# Redesigning an antibody Fv against an archaeal Alba protein

The target, the DNA/RNA-binding protein Alba from the DPANN group: MPENKPENDNVVLIGKKPTIGYVLAVLTQLSQGAKEVVIRARGKQIARAVTVLELLKRKYRPDIKTKSITTSTEDVPKEDGKVTKVSAIEIIVEA

The starting antibody Fv: VH: QVQLVESGGGVVQPGGSLRLSCAASGFTFEYFYMHWVRQVPGKGLEWVAIINDEGDSKYYADSVQGRFTISRDNSKKTLFLRMNSLRAEDTAVYYCAKATFSPTALGYWGQGTLVTVSS VL: DIQMTQSPSTLSASVGDRVTITCRASQGISDILAWYQQKPGKAPKLLIYKASNLQSGVPSRFSGSGSGTEFTLTITSLQPEDFATYYCQQGYNGFTFGQGTKVEIK

Computed backbone of the complex, before any changes:
Amino acid sequence: MPENKPENDNVVLIGKKPTIGYVLAVLTQLSQGAKEVVIRARGKQIARAVTVLELLKRKYRPDIKTKSITTSTEDVPKEDGKVTKVSAIEIIVEA
Amino acid sequence: QVQLVESGGGVVQPGGSLRLSCAASGFTFEYFYMHWVRQVPGKGLEWVAIINDEGDSKYYADSVQGRFTISRDNSKKTLFLRMNSLRAEDTAVYYCAKATFSPTALGYWGQGTLVTVSS
Amino acid sequence: DIQMTQSPSTLSASVGDRVTITCRASQGISDILAWYQQKPGKAPKLLIYKASNLQSGVPSRFSGSGSGTEFTLTITSLQPEDFATYYCQQGYNGFTFGQGTKVEIK
């Protein structure tokens, strides 16, 4: 049975690219009518996710609301097949 | 809507090679680990391989290690499985699957493509 | 290599029944266990991940429990669309599926 909404709709996963690229990805989704954008990051990229949020709040979209910030521990498979535990963050912003 | 469409299956002789493709749409492909899983018709599921989001970390089932290569092209939103030195026991339907965010589960699956290895 | 053993292999049930399927791991896998449903001619569908988390869009009559080596999938009030084969899968070290449990109409 298909989902009511696509999985990953309005998600920005923070990776290794420059931080401004992720800010622009969030702004682009908002400009296209998204009511919420979900910012996700693992491990070292958590700091960058927080930076993206702060740039949005302070500079690019001061009217943005932070709906939630949650943390988790995720199990990530390594190249030997065993899992390692990695911290993760999910930040939901709304227009 | 998430869609995964496998292709490249067919009939091949033992020792032969095939390359499977999986075209992805409806999600941001480059965000997710991807899997291959196979199923002999009428039998259970057997996991085959995993590749991380960037394509630089890979892990294989012992039964295919050294013979199969998983790869991805994020710009084309496509996952691949190159199968060399095929054996009769490799005969199965091959599924492409998108991982959940924590990549220990397989959130969405394609329809599968049949590979038959016979003389 | 971690083996996953499901029981029963086949289960006959009626609409409205409570159905319980168990999955045992040959060694501890923490909570890194998923459950899938597969209907004939179709790809598997994820139901439960990390032992007890319901996948988005899956009806609440499905639930999972367990940790370590013993895990349970429960369907409260079986529906006609629930007649299918169910698989567990560990992802703690490598990836291994159980052999499957076929749920048939009585």

The site had two patches. On one, target Leu13, Arg40 and Arg42 lay on strands, near a loop bearing Lys16 and Lys17. The other ran from target Glu74 through Pro77 and around a loop to Val83. The heavy chain reached both, while the light chain mainly met the second.

Every structure and binding effect here, however plausible, was computed rather than measured. Each mutant was compared with the working design, the best one up to that point. Numbering is sequential along each chain, with no antibody scheme applied.

1. The first mutant combined heavy-chain p.Glu54Asp and p.Thr100Gly with light-chain p.Tyr92Ser. Glu54 had formed a salt bridge with target Lys16, Thr100 had no steady contact, and Tyr92 had packed on target Val83. The predicted interaction roughly matched that of the starting design, which stayed in place. Asp54 kept the bridge, and Ser92 lost the packing but retained a backbone hydrogen bond to Val83. Those surviving links may have been enough, although heavy-chain Ser102 lost its contacts.

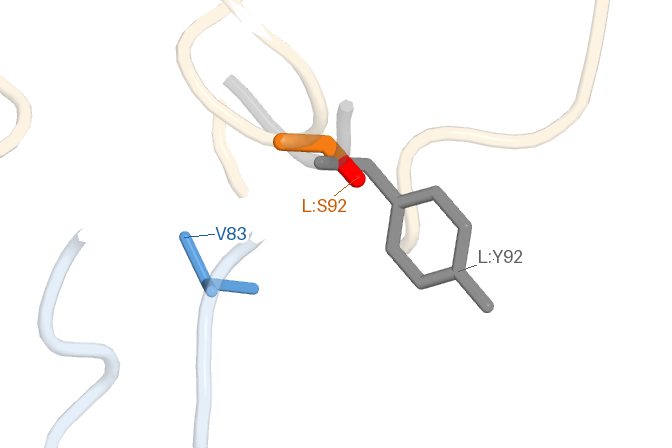
Light-chain p.Tyr92Ser beside target Val83, with the old side chain gray, the new one orange and target residues blue, as in all close-ups. These views use one predicted model apiece and draw its polar contacts as dashes; a bond that most other predictions lack is treated as absent in the text.

2. Heavy-chain p.Phe32His replaced a CDR-H1 ring that had only grazed target Asn8. Taken alone, it was predicted to bind more tightly, and it became the working design. His32 made no steady contact, but heavy-chain Thr28 gained a hydrogen bond to the target Val11 backbone and heavy-chain Asp56 a salt bridge to target Lys16. The benefit was probably indirect.

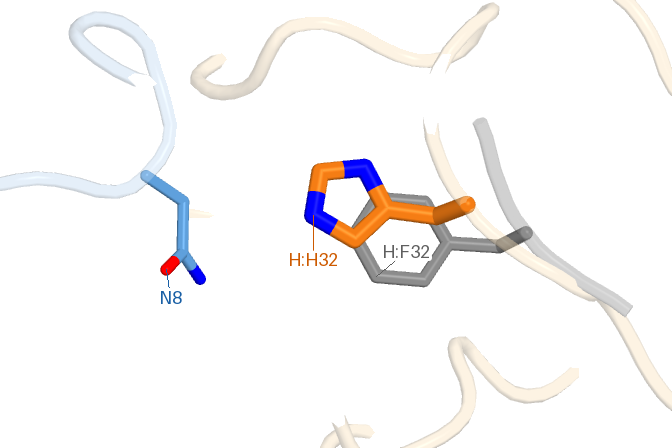
Heavy-chain p.Phe32His near target Asn8.

3. Next came heavy-chain p.Phe27Trp, p.Tyr31Trp and p.Phe101Asn. Phe27 had brushed target Asn8 and Asp9, Tyr31 had covered target Val11 to Leu13, and Phe101 had packed on target Arg40, Arg42, Glu74 and Ala88. Modelling suggested poorer binding. Both tryptophans found contacts, but Asn101 kept only a backbone hydrogen bond to Arg42. Losing a flat ring against those long side chains was a plausible cost, though it was not tested separately.

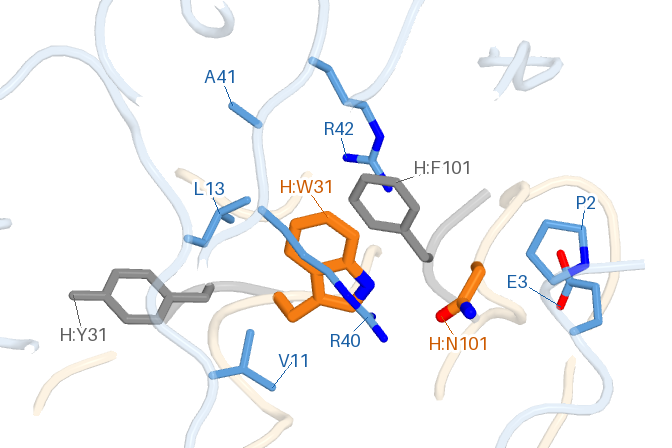
Heavy-chain p.Tyr31Trp and p.Phe101Asn around target Leu13, Arg40 and Arg42.

4. Heavy-chain p.Pro103Trp changed a CDR-H3 residue that had rested on target Val76 and Pro77. With it in the binder, predicted affinity fell sharply. No reliable bound arrangement emerged, so there were no contacts to read. Tryptophan may have been too large for this spot, and it also removed proline's restraint on the loop.

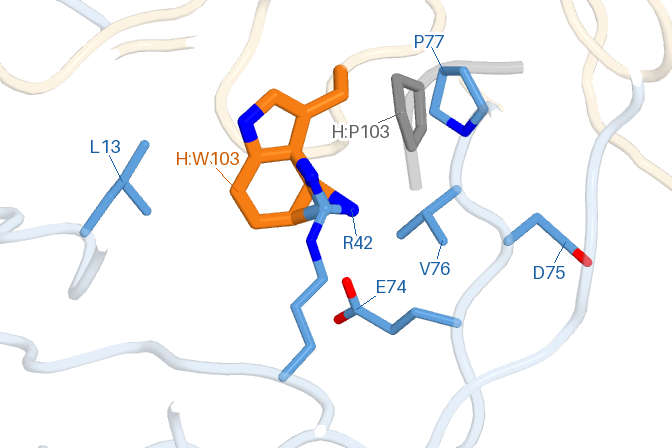
Heavy-chain p.Pro103Trp with target Glu74 to Pro77, Leu13 and Arg42.

5. Heavy-chain p.Ser102His and p.Pro103Val were joined by light-chain p.Ser56Trp. Ser102 had touched target Glu74 and hydrogen-bonded to the target Asp75 backbone, Pro103 had sat on target Val76 and Pro77, and Ser56 had met target Lys5. This binder formed a weaker modelled interaction. His102 bonded to Glu74 instead, Val103 reached only Pro77, and Trp56 spread over target Asn4 to Pro6. Extra contact near the target's N-terminus apparently could not offset a disturbed CDR-H3.

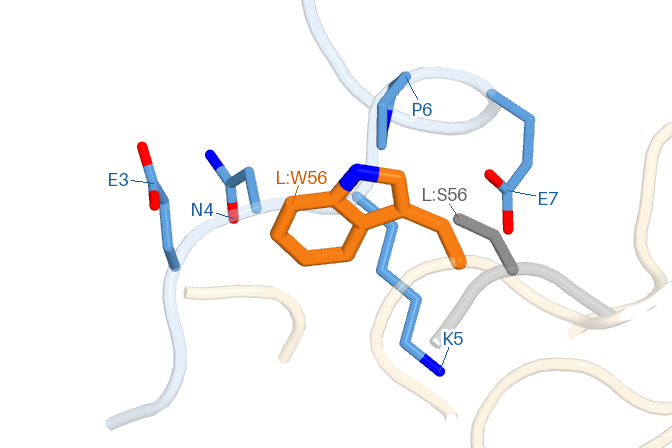
Light-chain p.Ser56Trp against target Glu3 to Glu7.

6. Light-chain p.Gln55Glu and p.Tyr92Ser altered one residue with no steady contact and one that had leaned on target Val83. The pair was expected to bind about as tightly as the working design and was not kept. Glu55 found no partner, while Ser92 again preserved the backbone bond to Val83. The tyrosine ring seemed dispensable.

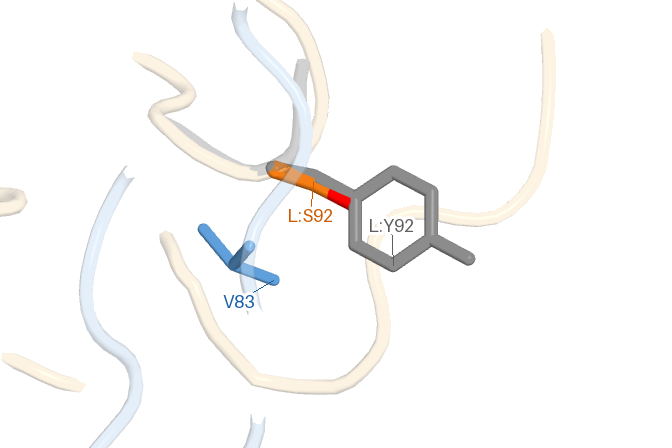
Light-chain p.Tyr92Ser next to target Val83.

7. Heavy-chain p.Ser102Tyr replaced, by itself, the serine that had engaged target Glu74 and Asp75. The calculation pointed to poorer binding. Tyr102 hardly reached Glu74 and lacked the hydrogen bond, and neighboring heavy-chain Thr104 came off Asp75. As with histidine, a bulky ring probably kept the loop from settling against this strand.

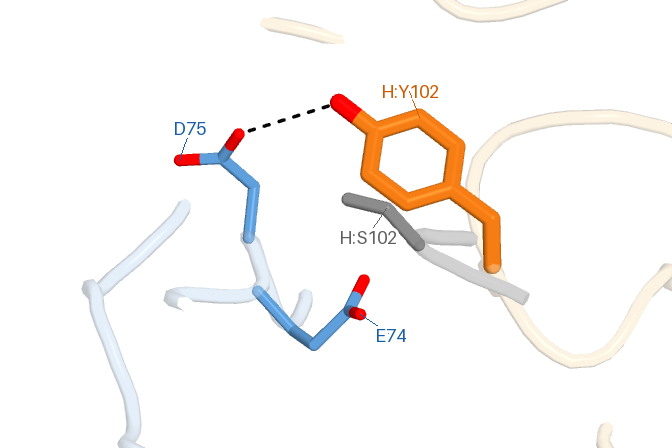
Heavy-chain p.Ser102Tyr beside target Glu74 and Asp75.

8. Heavy-chain p.Tyr31Leu swapped out the ring lying across target Val11, Val12 and Leu13. Predicted affinity held, and the working design was unchanged. Leu31 packed on target Leu13 and Gly15. Heavy-chain Glu30 gained a salt bridge to target Lys17, while the links from heavy-chain Thr28 and Asp56 disappeared, so gains and losses may have cancelled.

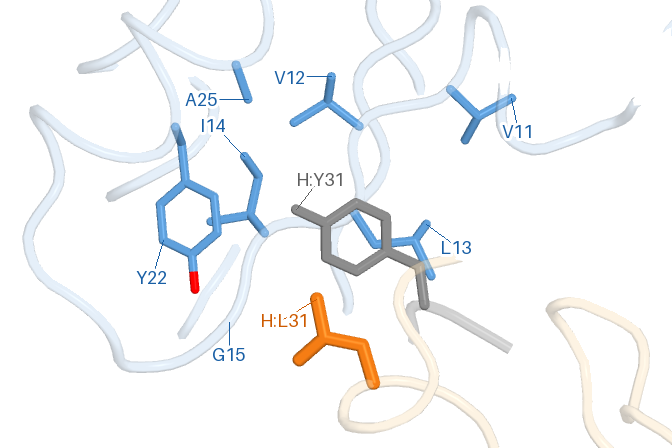
Heavy-chain p.Tyr31Leu along target Val11 to Gly15.

9. This mutant carried heavy-chain p.Tyr31Phe and p.Glu54Asp plus light-chain p.Tyr92Ser. The old residues had packed on target Val11 to Leu13, Lys16 and Val83, respectively. The predicted interaction was stronger, and all three substitutions entered the working design. Phe31 packed on target Leu13, Ile14 and Arg42, adding a backbone hydrogen bond to Arg42. Asp54 bridged to Lys16 and heavy-chain Glu30 to target Lys17, while Ser92 made only glancing contact. Dropping the hydroxyl may have let the ring at 31 settle into a less polar spot. The other two substitutions had appeared in neutral mutants, which favored this reading without proving it.

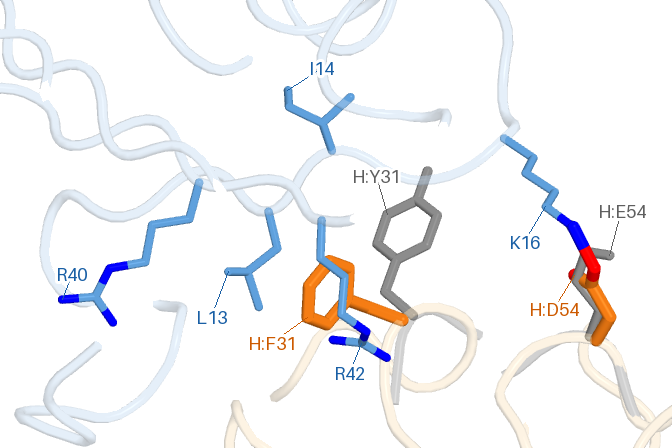
Heavy-chain p.Tyr31Phe and p.Glu54Asp near target Leu13, Ile14, Lys16 and Arg42, with the old binder laid onto the new pose.

10. Heavy-chain p.Asp54Ser and p.Thr104Asp changed the salt-bridge partner of target Lys16 and a residue packed on target Asp75 and Pro77. The variant was predicted to bind far less tightly, and it could not be placed on the target with confidence. Removing one favorable charge pair while putting a carboxylate beside Asp75 could have hurt twice, but the two effects were not separated.

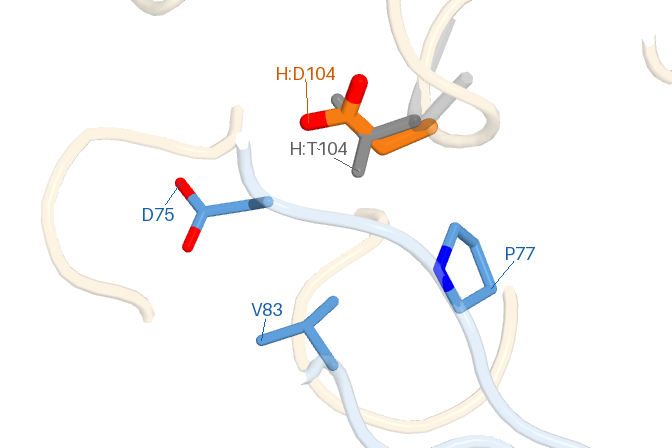
Heavy-chain p.Thr104Asp near target Asp75, Pro77 and Val83, with the mutant laid onto the earlier design's pose.

11. Heavy-chain p.Phe31Tyr, p.Tyr59Arg and p.Thr100Asn came together. Phe31 had contacted target Leu13, Ile14 and Arg42, Tyr59 had covered target Glu79 to Gly81, and Thr100 had skimmed target Glu3. Modelling suggested much poorer binding. Arg59 held only Glu79, and Asn100 packed on Glu3. Tyr31 shifted to target Val12 and Leu13, and heavy-chain Glu30 lost target Lys17. The hydroxyl may have displaced CDR-H1, though the reduced cover at 59 could have contributed.

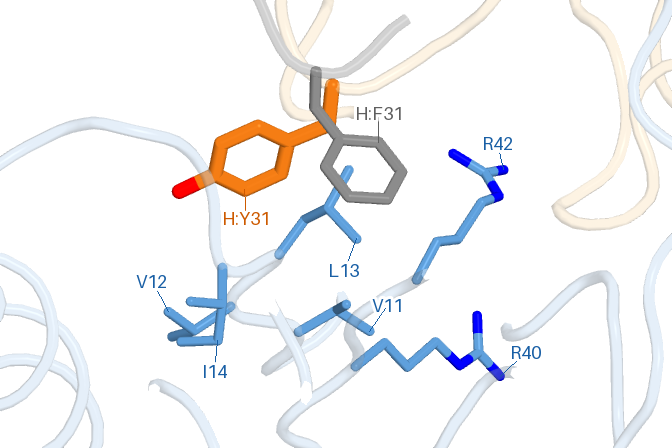
Heavy-chain p.Phe31Tyr with target Val11 to Ile14, Arg40 and Arg42.

12. Heavy-chain p.Ser102Gly removed the side chain that had met target Glu74 and the Asp75 backbone. Predicted affinity dropped steeply. Gly102 only brushed Glu74, and farther away heavy-chain Phe31 lost both its packing and its hydrogen bond with target Arg42. In this background, a more flexible CDR-H3 may have unsettled CDR-H1.

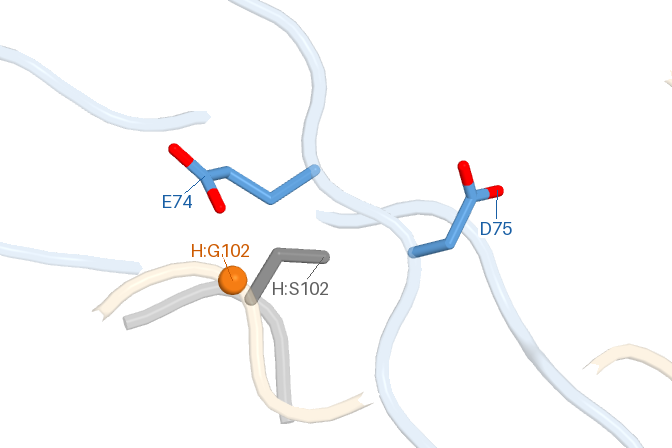
Heavy-chain p.Ser102Gly beside target Glu74 and Asp75.

13. Light-chain p.Asp31Met and p.Ser92Thr replaced an acid close to the like-charged target Asp75 and a serine skirting target Gly81 to Val83. The computed interaction was about as strong as before, and neither substitution was kept. Met31 had no steady contact, and Thr92 regained the backbone bond to Val83. The repulsion had perhaps been mild, as it can be between solvent-exposed charges.

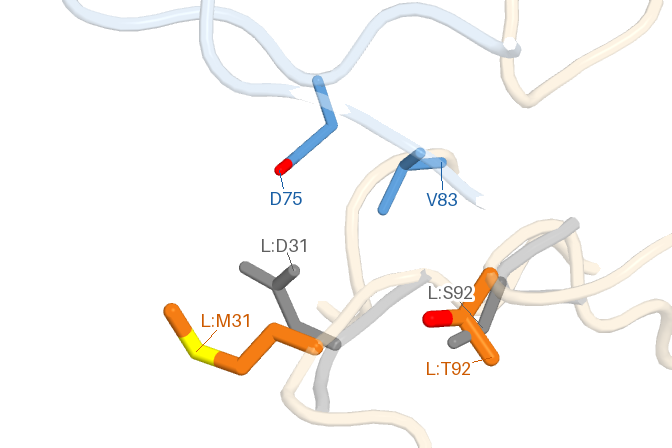
Light-chain p.Ser92Thr and p.Asp31Met near target Val83 and Asp75.

14. Heavy-chain p.His32Phe was paired with p.Ser102Gly. By then His32 had come to hydrogen-bond to target Glu7 and pack on target Leu13, while Ser102 still held target Glu74 and Asp75. The pair was predicted to bind more tightly and became the working design. Phe32 packed on Leu13, Gly102 lay lightly against the strand, and heavy-chain Phe31 kept target Arg42. Since glycine alone had fared badly, the residue at 32 evidently changed the result. A nonpolar ring on Leu13 may have steadied CDR-H1, although the contacts did not fully explain the reversal.

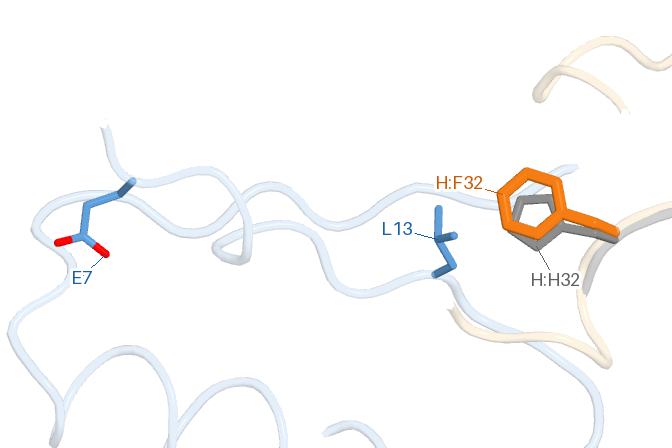
Heavy-chain p.His32Phe with target Glu7 and Leu13.

15. Heavy-chain p.Phe31Leu exchanged the ring on target Leu13, Ile14 and Arg42 for a branched side chain. The calculation indicated much poorer binding. Leu31 kept Leu13, Ile14 and the backbone bond but no longer packed on Arg42, and heavy-chain Phe101 lost target Glu74 and Ala88. Leucine had been an adequate stand-in for tyrosine, but it apparently could not copy phenylalanine's fit against the arginine.

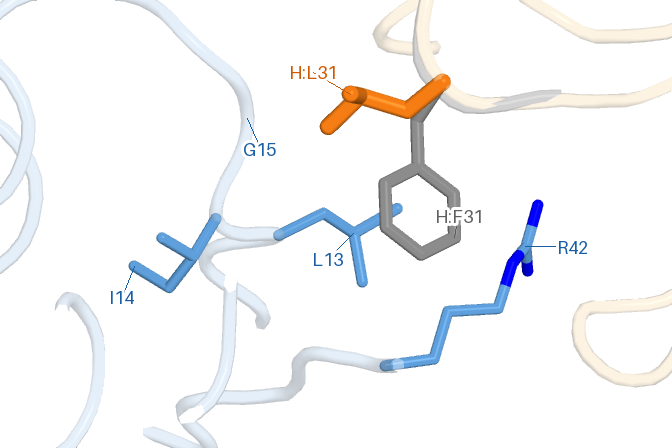
Heavy-chain p.Phe31Leu among target Leu13, Ile14, Gly15 and Arg42.

16. Heavy-chain p.Glu30Pro and p.Phe32Met were combined with light-chain p.Gly94Thr. Glu30 had paired with target Lys17, Phe32 had packed on target Leu13, and Gly94 had shared a backbone hydrogen bond with target Gly81. Predicted affinity fell a long way, and no dependable model of the complex resulted. The lost charge, the lost ring or altered backbone geometry in either loop could each have been responsible.

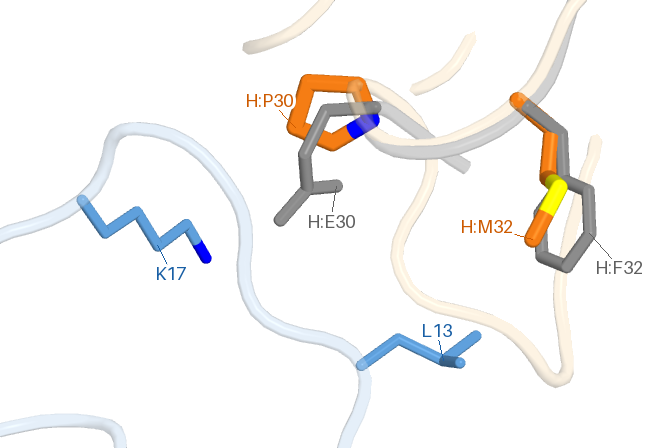
Heavy-chain p.Phe32Met and p.Glu30Pro near target Leu13 and Lys17, with the mutant laid onto the earlier design's pose.

17. Light-chain p.Asp31Glu and p.Ile32Leu changed the acid near target Asp75 and a residue packed on target Asp75 and Val83. The modelled interaction was weaker. Glu31 had no steady contact, Leu32 kept both partners, and light-chain Asn93 lost target Lys82. These small shifts offered no clear explanation.

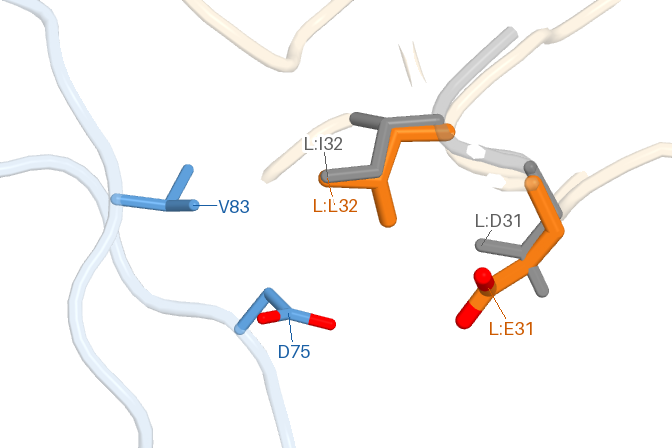
Light-chain p.Ile32Leu and p.Asp31Glu near target Asp75 and Val83.

18. Heavy-chain p.Phe31Tyr was tried with light-chain p.Ser92Gly. Phe31 had engaged target Leu13, Ile14 and Arg42, while Ser92 had only grazed target Gly81 to Val83. The variant was expected to bind far less tightly. Gly92 grazed the same residues, but Tyr31 again moved to target Val12 and Leu13, and heavy-chain Glu30 again lost target Lys17. The repeated pattern implicated the hydroxyl, though glycine's share was unknown.

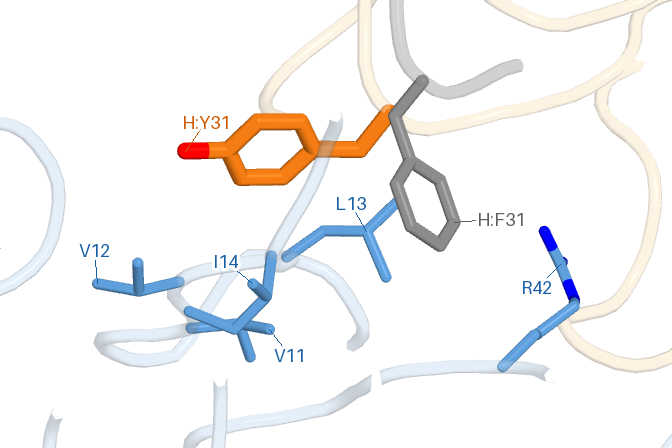
Heavy-chain p.Phe31Tyr with target Val11 to Ile14 and Arg42.

The best design was mutant 14, predicted to bind far better than the start through a confidently modelled interface. It differed by heavy-chain p.Tyr31Phe, p.Glu54Asp and p.Ser102Gly and light-chain p.Tyr92Ser, with heavy-chain position 32 back at phenylalanine.

Its sequence: VH: QVQLVESGGGVVQPGGSLRLSCAASGFTFEFFYMHWVRQVPGKGLEWVAIINDDGDSKYYADSVQGRFTISRDNSKKTLFLRMNSLRAEDTAVYYCAKATFGPTALGYWGQGTLVTVSS VL: DIQMTQSPSTLSASVGDRVTITCRASQGISDILAWYQQKPGKAPKLLIYKASNLQSGVPSRFSGSGSGTEFTLTITSLQPEDFATYYCQQGSNGFTFGQGTKVEIK

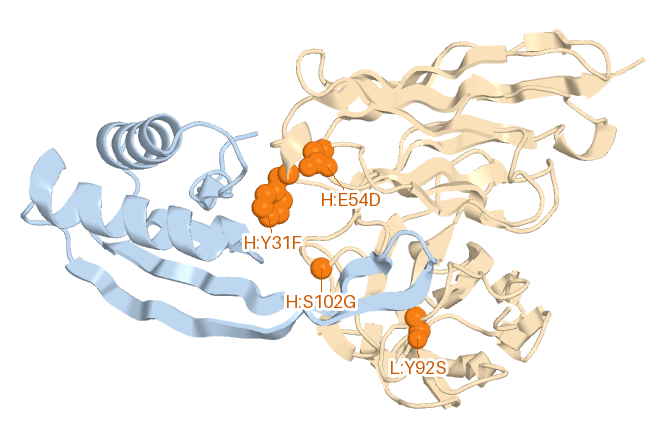
The whole final complex, with the target pale blue, the binder pale orange and side chains that differ from the start as orange spheres.

For this target, the predictions favored nonpolar aromatic rings around Leu13 and Arg42, supplied by heavy-chain Phe31, Phe32 and Phe101. The clearest preference was for phenylalanine at 31, over both leucine and tyrosine. Acids at heavy-chain 30 and 54 complemented target Lys17 and Lys16, while heavy-chain Tyr59 and the backbone of light-chain Gly94 held the target's Glu79 to Gly81 loop.

Along target Glu74 to Pro77, the predictions favored a compact CDR-H3: a small residue at heavy-chain 102, proline at 103 and uncharged threonine at 104. They argued against bulky rings at 102 or 103 and, less directly, against an acid at 104. Light-chain 92 needed no large side chain. Glycine at heavy-chain 102 was favored with Phe32 and disfavored with His32, so those two positions are best chosen together.